# Mutating a minibinder against a WG repeat protein

The target is a WG repeat-containing protein from Chryseolinea serpens, possibly just one domain of it.

Target sequence: MHPEDQNRFRIVDGDRIGFINTFGEVVIAPVFRNANTFSEGLCAARKNGLFGFIDVQGNFVIPPQFDFATQFNEGFAIAFKNGKSFYIDRNGNSPFHNPFQTIRAFQNGRAYVTTYSEKMGVINIKGELLIDTVFSQIDKMIDHRAIVRACRMIPV

The site spans strands and loops, mixing aromatic, polar and charged side chains. A 93-residue minibinder meets it mainly through two helices.

Starting binder: EEEKEFKVKIIIEVKTKNEDVLDQLSTLLDVLKKYKKTAYLERKRKEKHKYRISLRGLLSKREIRFLLNLIDVFAEQLRIQFGVTLTVRIEAL

Structure prediction before any mutation:
């Protein structure tokens, strides 16, 4: 028994996901059909069709309520609910006042967002829009044909 | 105008041997089925370790933006966690 070990590693038993510690002890029994990995002490996990976040003991600290949620990165996760996307903090609260049309994960204290006027901007971890020259390209239907746009992927 | 619907197909593909990536694809499928129940996952028979999620239906511009953002965010997370590239395209039908 190693209660100081806060590390959690994903295991799969049948179609259920649980977590072990560094010593191979099962700390969170395989009960989740869908679960991510632990990041910043929290893990997105699905219960009754909705995502919430569990702590390293397996207790929901953000109750199941989202259609989808990412892991936490730089203090924020992205949640999707009822056709909307938004950032959440570790308490499950939406920390920014202005809704964005599209959002991306924070990296190095910055995140790319698109406003409802279809312009791309950059925000900091306080949600403040930084002035820059970045403009989003939004695909349009032209001549009744969809223009295929590859998902923006940042190579490693 | 935002409510006008288009008949479209959204196609998501990844090439991987990583079982954790495949589990995450299964999660994405489960999530997408909440919006369009006809979403499905297939393994490409002629391309080893290539998997495709297809979703088709009548979608408004707003719904297309929402789904593409969800998929983009999922793809970014996979790239960061596993170093794999997920491609996404949309086709008019």

All structures and binding effects here are computed, so however plausible, they remain predictions. Each candidate mutates the binder and is compared with the parent, the best design up to that point. Residues belong to the binder unless marked as the target's.

## The helices and the strands behind them

What does V31D/R65Q do? On helix 1, V31 packs against target F51 and F68. On helix 2, R65 touches target Q101 and forms a salt bridge with target E118.

Result: The candidate ranks far worse. D31 pairs with target R46 but leaves target F51, while Q65 keeps only a hydrogen bond to target Q101. Putting a charge against aromatic rings is a likely cost, though both mutations may contribute.

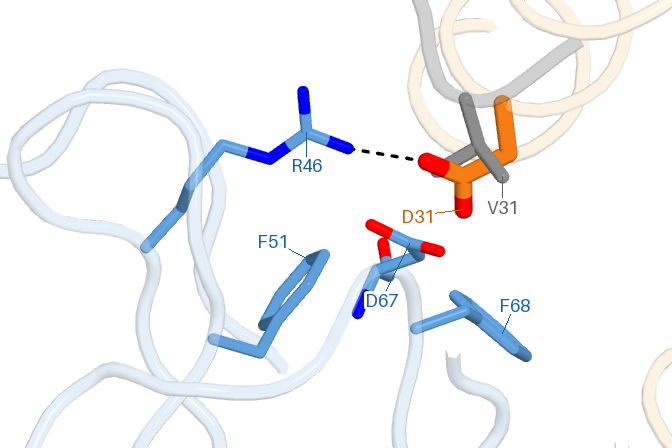
V31D beside target R46, F51, D67 and F68, with the old side chain gray, the new one orange and target residues blue. Each close-up shows one of several predicted models, with close polar atoms joined by dashes; some don't hold up in repeat predictions, and the text doesn't count them.

How does R65A/E91K fare? R65 holds that bridge to target E118, while E91, on strand 4, has no lasting target contact.

Result: It ranks better and becomes the parent. The binder shifts, A65 packs against target Q101 and I138, and R62 reaches target Y116. K91 makes no steady contact. The bridge from position 65 appears dispensable.

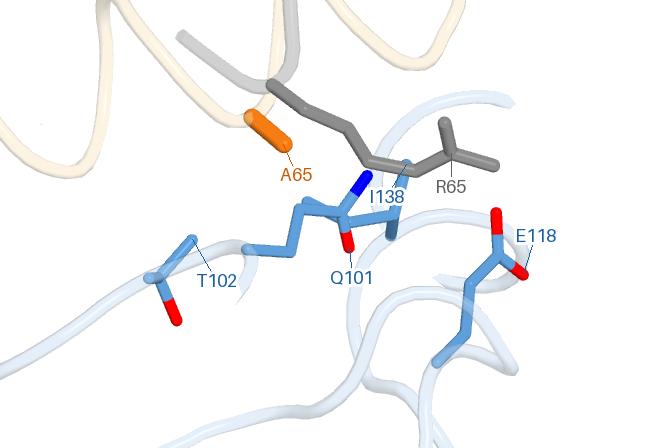
R65A with target Q101, T102, E118 and I138.

What about F6M/D20W? F6, on strand 1, rests on target I142, and D20, on helix 1, pairs with target R10.

Result: The ranking hardly moves, and the parent stays. M6 loses its contact, while W20 lies against target R10, perhaps replacing some of the charge attraction with packing.

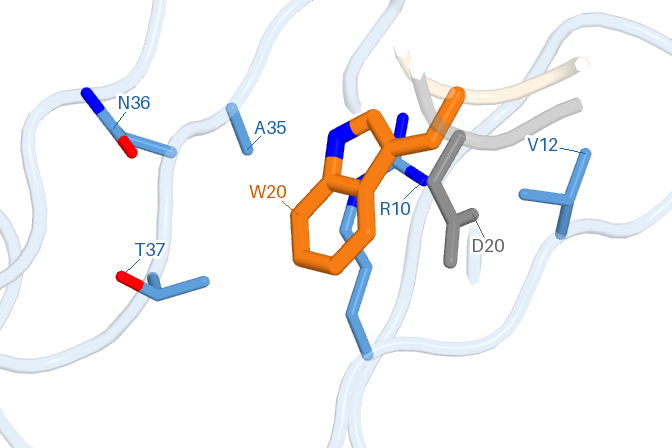
D20W near target R10, V12 and N36.

## The aromatic patch and its rim

What happens with L70P/T87Y? L70, in helix 2, covers target F68 and F80. T87, on strand 4, touches target V148.

Result: This pair is computed to be highly unfavorable. P70 reaches only target F80, and Y87 finds no steady partner. Proline lacks the backbone NH that a helix needs, so it may distort this central stretch.

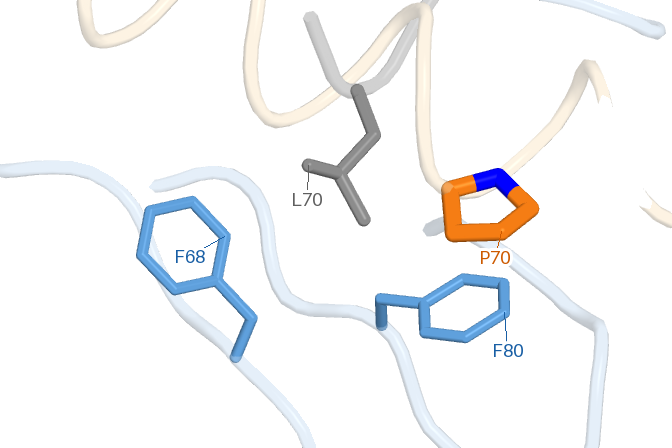
L70P with target F68 and F80.

How does D30N/F66P compare? D30, on helix 1, hydrogen-bonds to target N34. F66, on helix 2, lies across target F80, G83 and K84.

Result: It is inferior by the score. N30 only grazes target R46, and P66 only grazes target G83. Losing a broad ring and straining the helix could explain this, as could the missing hydrogen bond.

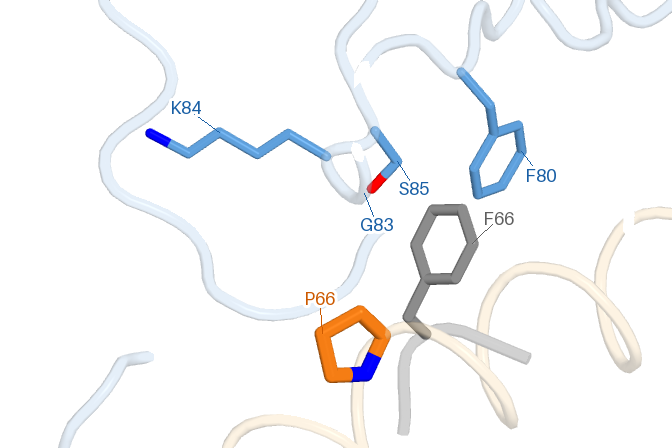
F66P with target F80, G83, K84 and S85.

What comes of T27R/T85R? T27, on helix 1, hydrogen-bonds to target N34 and packs against it and target F51. T85, in a loop, touches target A150.

Result: The mutations are expected to hurt. R27 keeps the packing without the hydrogen bond, and R85 loses its contact. Hydrogen bonds from Q24, Q77 and Q81 also go, suggesting a wider disturbance.

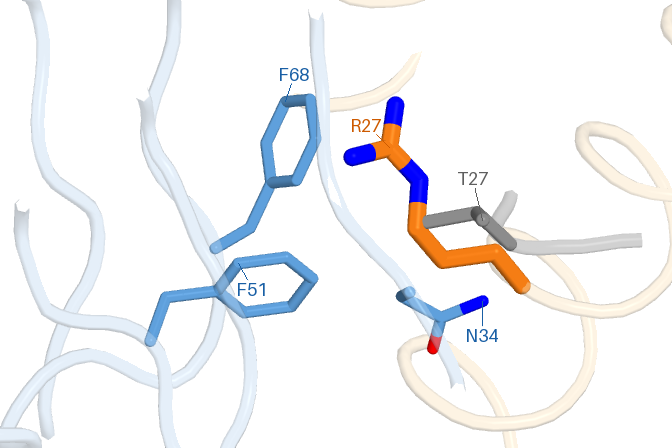
T27R with target N34, F51 and F68.

Where does L70M/I80R land? L70 sits on target F68 and F80, while I80, further along helix 2, just brushes target Q107 and M153.

Result: Superior by the score, this is the new parent. M70 covers the same rings, R80 lightly meets target N73, A105, F106 and Q107, and Q77 gains packing on target Q71. Flexible methionine may fit the rings better, or arginine may suit the polar rim.

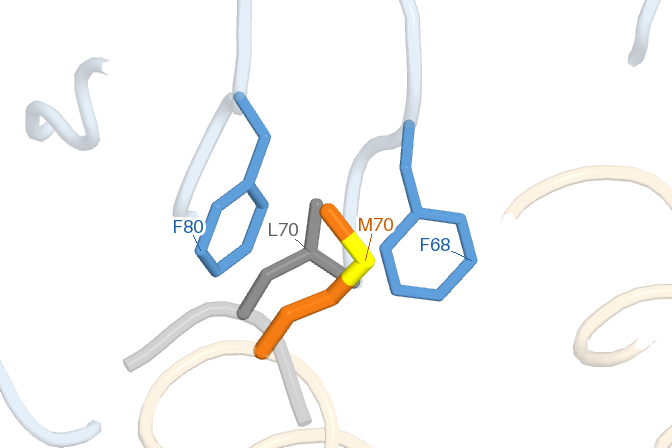
L70M with target F68 and F80.

## Helix 2 and its surroundings

What is the effect of A65K/V73N? A65 touches target Q101, and V73, mid-helix, packs against target T70, I78, F80 and R104.

Result: The pair is computed to be favorable and is carried forward. In a shifted pose, N73 still packs on target F80 and R104 and hydrogen-bonds to the backbone of target I103. K65 only skims target Q101, T102 and E118. The backbone bond is a plausible source of the gain, but is not tested alone.

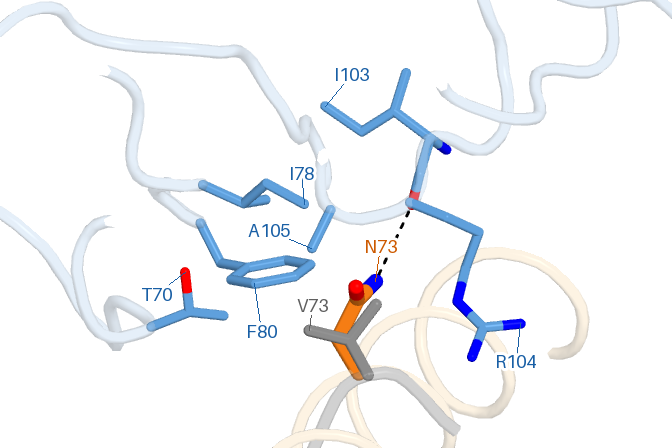
V73N with target I78, F80, I103 and R104.

And N73R/T87I? N73 holds that backbone bond, while T87 now has no steady target contact.

Result: This candidate ranks far worse. R73 retains the bond but brings its positive charge close to target R104, and the binder moves. With I87 also out of contact, repulsion is the likeliest reading.

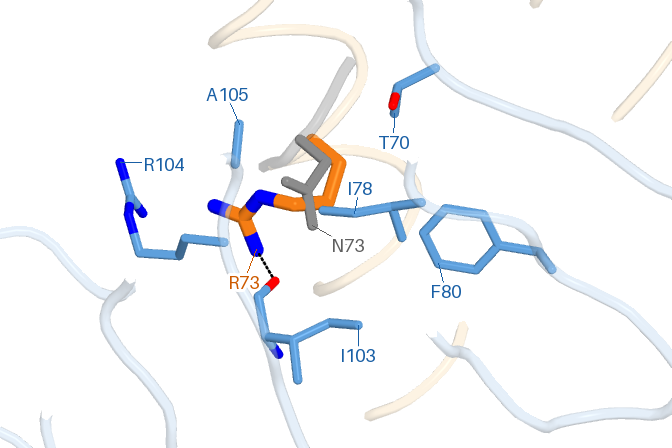
N73R with target I78, F80, I103 and R104.

What does T27R/E76D bring? T27 hydrogen-bonds to target N34, and E76, on helix 2, lightly touches target R104 and Q107.

Result: The change is computed to be unfavorable, even though D76 pairs with target R104. R27 spreads over target N34, N36, F51 and F68 without the hydrogen bond, and K34 loses its bridge to target D67. Both candidates with R27 fall back, which casts suspicion on it without isolating it.

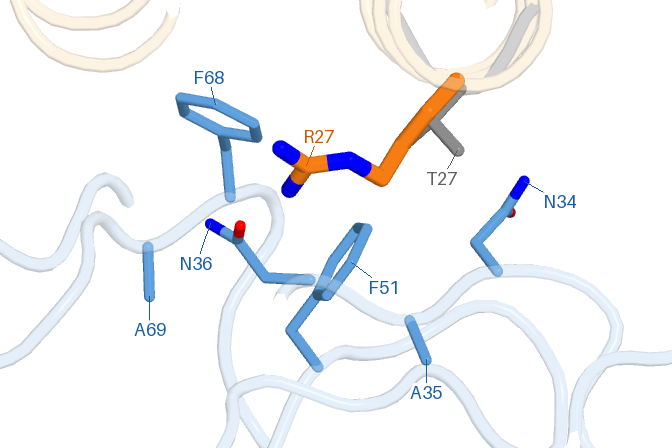
T27R with target N34, N36, F51 and F68.

Does I64Y/L86I matter? Neither I64, on helix 2, nor the loop residue L86 steadily touches the target.

Result: The two designs rank about level, so the parent stays. The replacements also make no lasting contact, which probably explains the indifference.

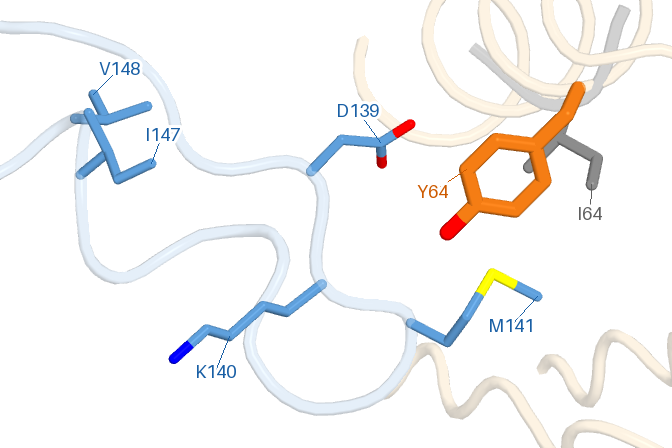
I64Y with target D139, K140, M141 and I147.

How about R80H/Q81R? On helix 2, R80 hydrogen-bonds to the target's N73, and Q81 to target N36, T37 and Q71.

Result: It ranks worse. H80 loses contact, and R81 keeps a hydrogen bond only to target N36 while approaching the positive target R10. Lost bonds and repulsion may both count.

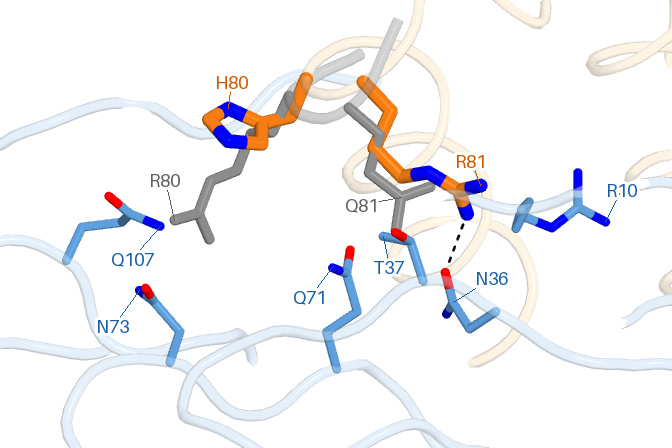
R80H and Q81R with target R10, N36, T37, Q71 and N73.

## Across the helices and strand 4

What follows from L28F/I90A? L28, on helix 1, has no steady target contact, and I90, on strand 4, grazes target R145 and I147.

Result: The computed effect is neutral, and neither mutation is kept. F28 reaches target F68 and A90 loses touch. As the pose shifts, D30 and Q77 lose hydrogen bonds, possibly offsetting the added packing.

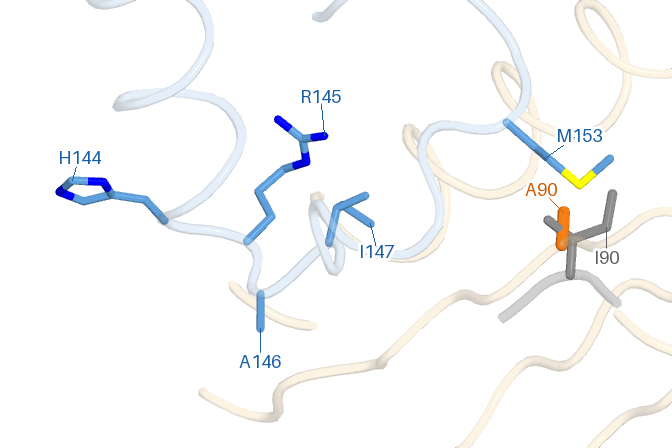
I90A with target R145, I147 and M153.

What does N69H/R79L change? On helix 2, N69 packs on target T102 and bonds to the target I103 backbone. R79 has no steady partner.

Result: The ranking stays much the same, as does the parent. H69 swaps the backbone bond for one to target S85 and packs on target F80, T102 and I103, apparently an even trade. L79 makes no lasting contact.

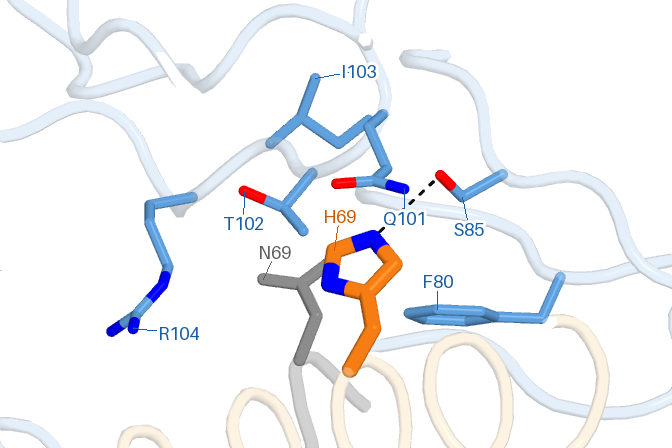
N69H with target F80, S85, T102 and I103.

How does D30E/I90V perform? D30 hydrogen-bonds to target N34, and I90 brushes target R145 and I147.

Result: No real change is expected, and the parent is retained. E30 keeps the bond and adds salt bridges to target R33 and R46, while V90 loses contact. Water competes for surface charges, which may limit their value.

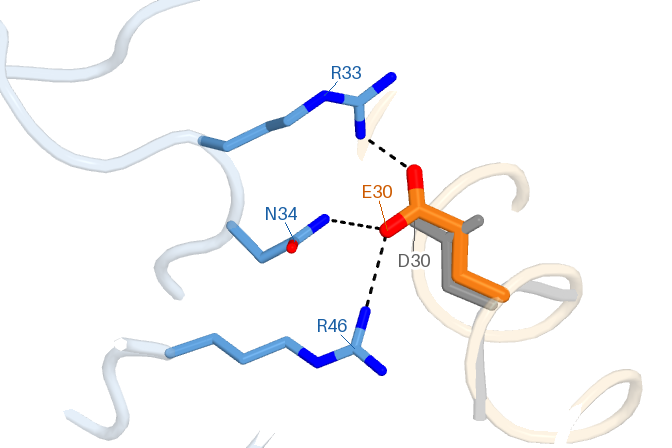
D30E with target R33, N34 and R46.

What about M70I/V88F? M70 covers target F68 and F80, while V88, on strand 4, has no steady contact.

Result: It is about equal by the score and is set aside. I70 covers the same rings, and F88 just reaches target I147. Position 70 seems to accept several sizeable hydrophobic side chains.

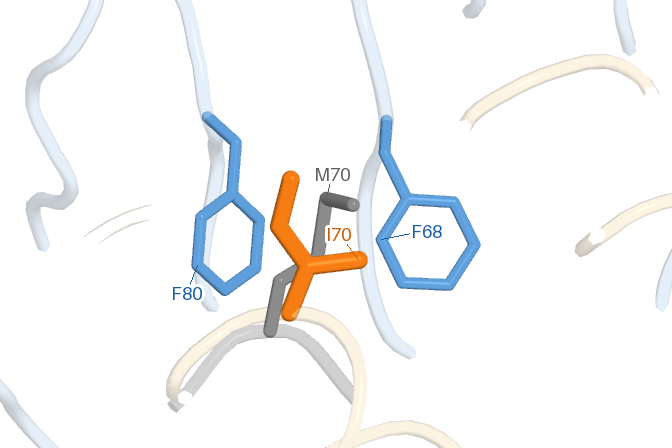
M70I with target F68 and F80.

## The edges of the site

What happens with D20N/D23E? On helix 1, D20 pairs with target R10, and D23 grazes target R10 and V12.

Result: The candidate ranks alongside the parent, which stays. N20 hydrogen-bonds to target R10, while E23 takes over the salt bridge and touches target I17. The charge pair has moved, perhaps with little net effect.

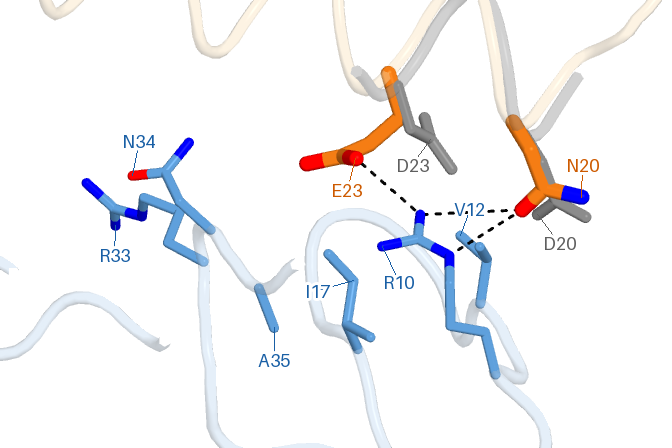
D20N and D23E with target R10, V12 and I17.

What does K65M/E76V do? K65 skims target Q101, T102 and E118, and E76 skims target R104 and Q107.

Result: The pair is computed to be roughly neutral and is not adopted. The binder shifts, M65 packs on target Q101, and V76 barely reaches target R104. Neither original charge appears essential.

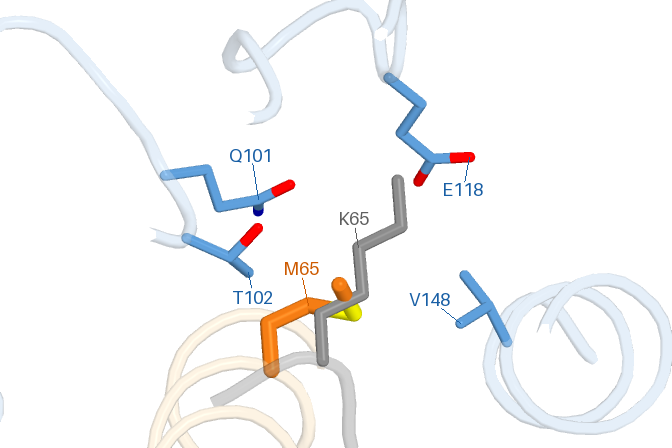
K65M with target Q101, T102 and E118.

## What this target wants

The best design is the one produced by A65K/V73N. Relative to the start it carries R65K/L70M/V73N/I80R/E91K, and it ranks far better, with a confidently predicted interface.

Final binder: EEEKEFKVKIIIEVKTKNEDVLDQLSTLLDVLKKYKKTAYLERKRKEKHKYRISLRGLLSKREIKFLLNMIDNFAEQLRRQFGVTLTVRIKAL

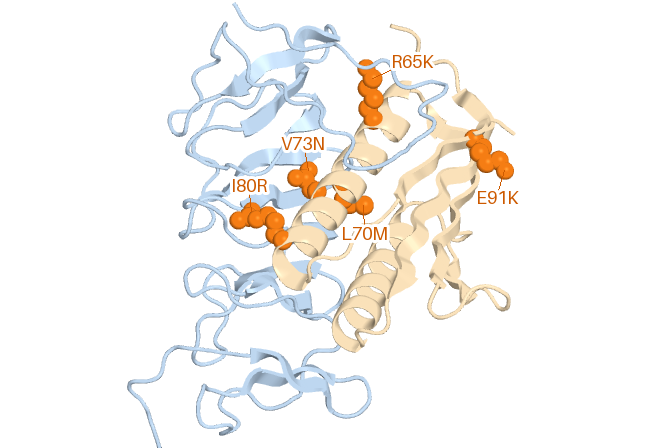
The final complex, with the target pale blue, the binder pale orange and side chains that differ from the start as orange spheres.

Because mutations come in pairs, the lessons for single positions are inferences. The predictions favor a hydrophobic center, with V31, F66, F74 and a residue such as methionine or isoleucine at 70 covering target F51, F68 and F80.

Around it, they favor neutral hydrogen bonders: T27 for target N34, N69 and N73 for the target I103 backbone, and Q77 and Q81 for target N36 and Q71. Histidine is tolerated at 69. On the rim, the best design pairs R80 with the target's N73, K34 and Y35 with target D67, and an acid with target R10. Added salt bridges bring no reliable gain, and positions 20 and 65 accept varied chemistry.

The predictions argue against proline within helix 2, an acid at 31, and arginine at 27. They also disfavor arginine at 73 or 81, where it approaches the target's own R104 or R10.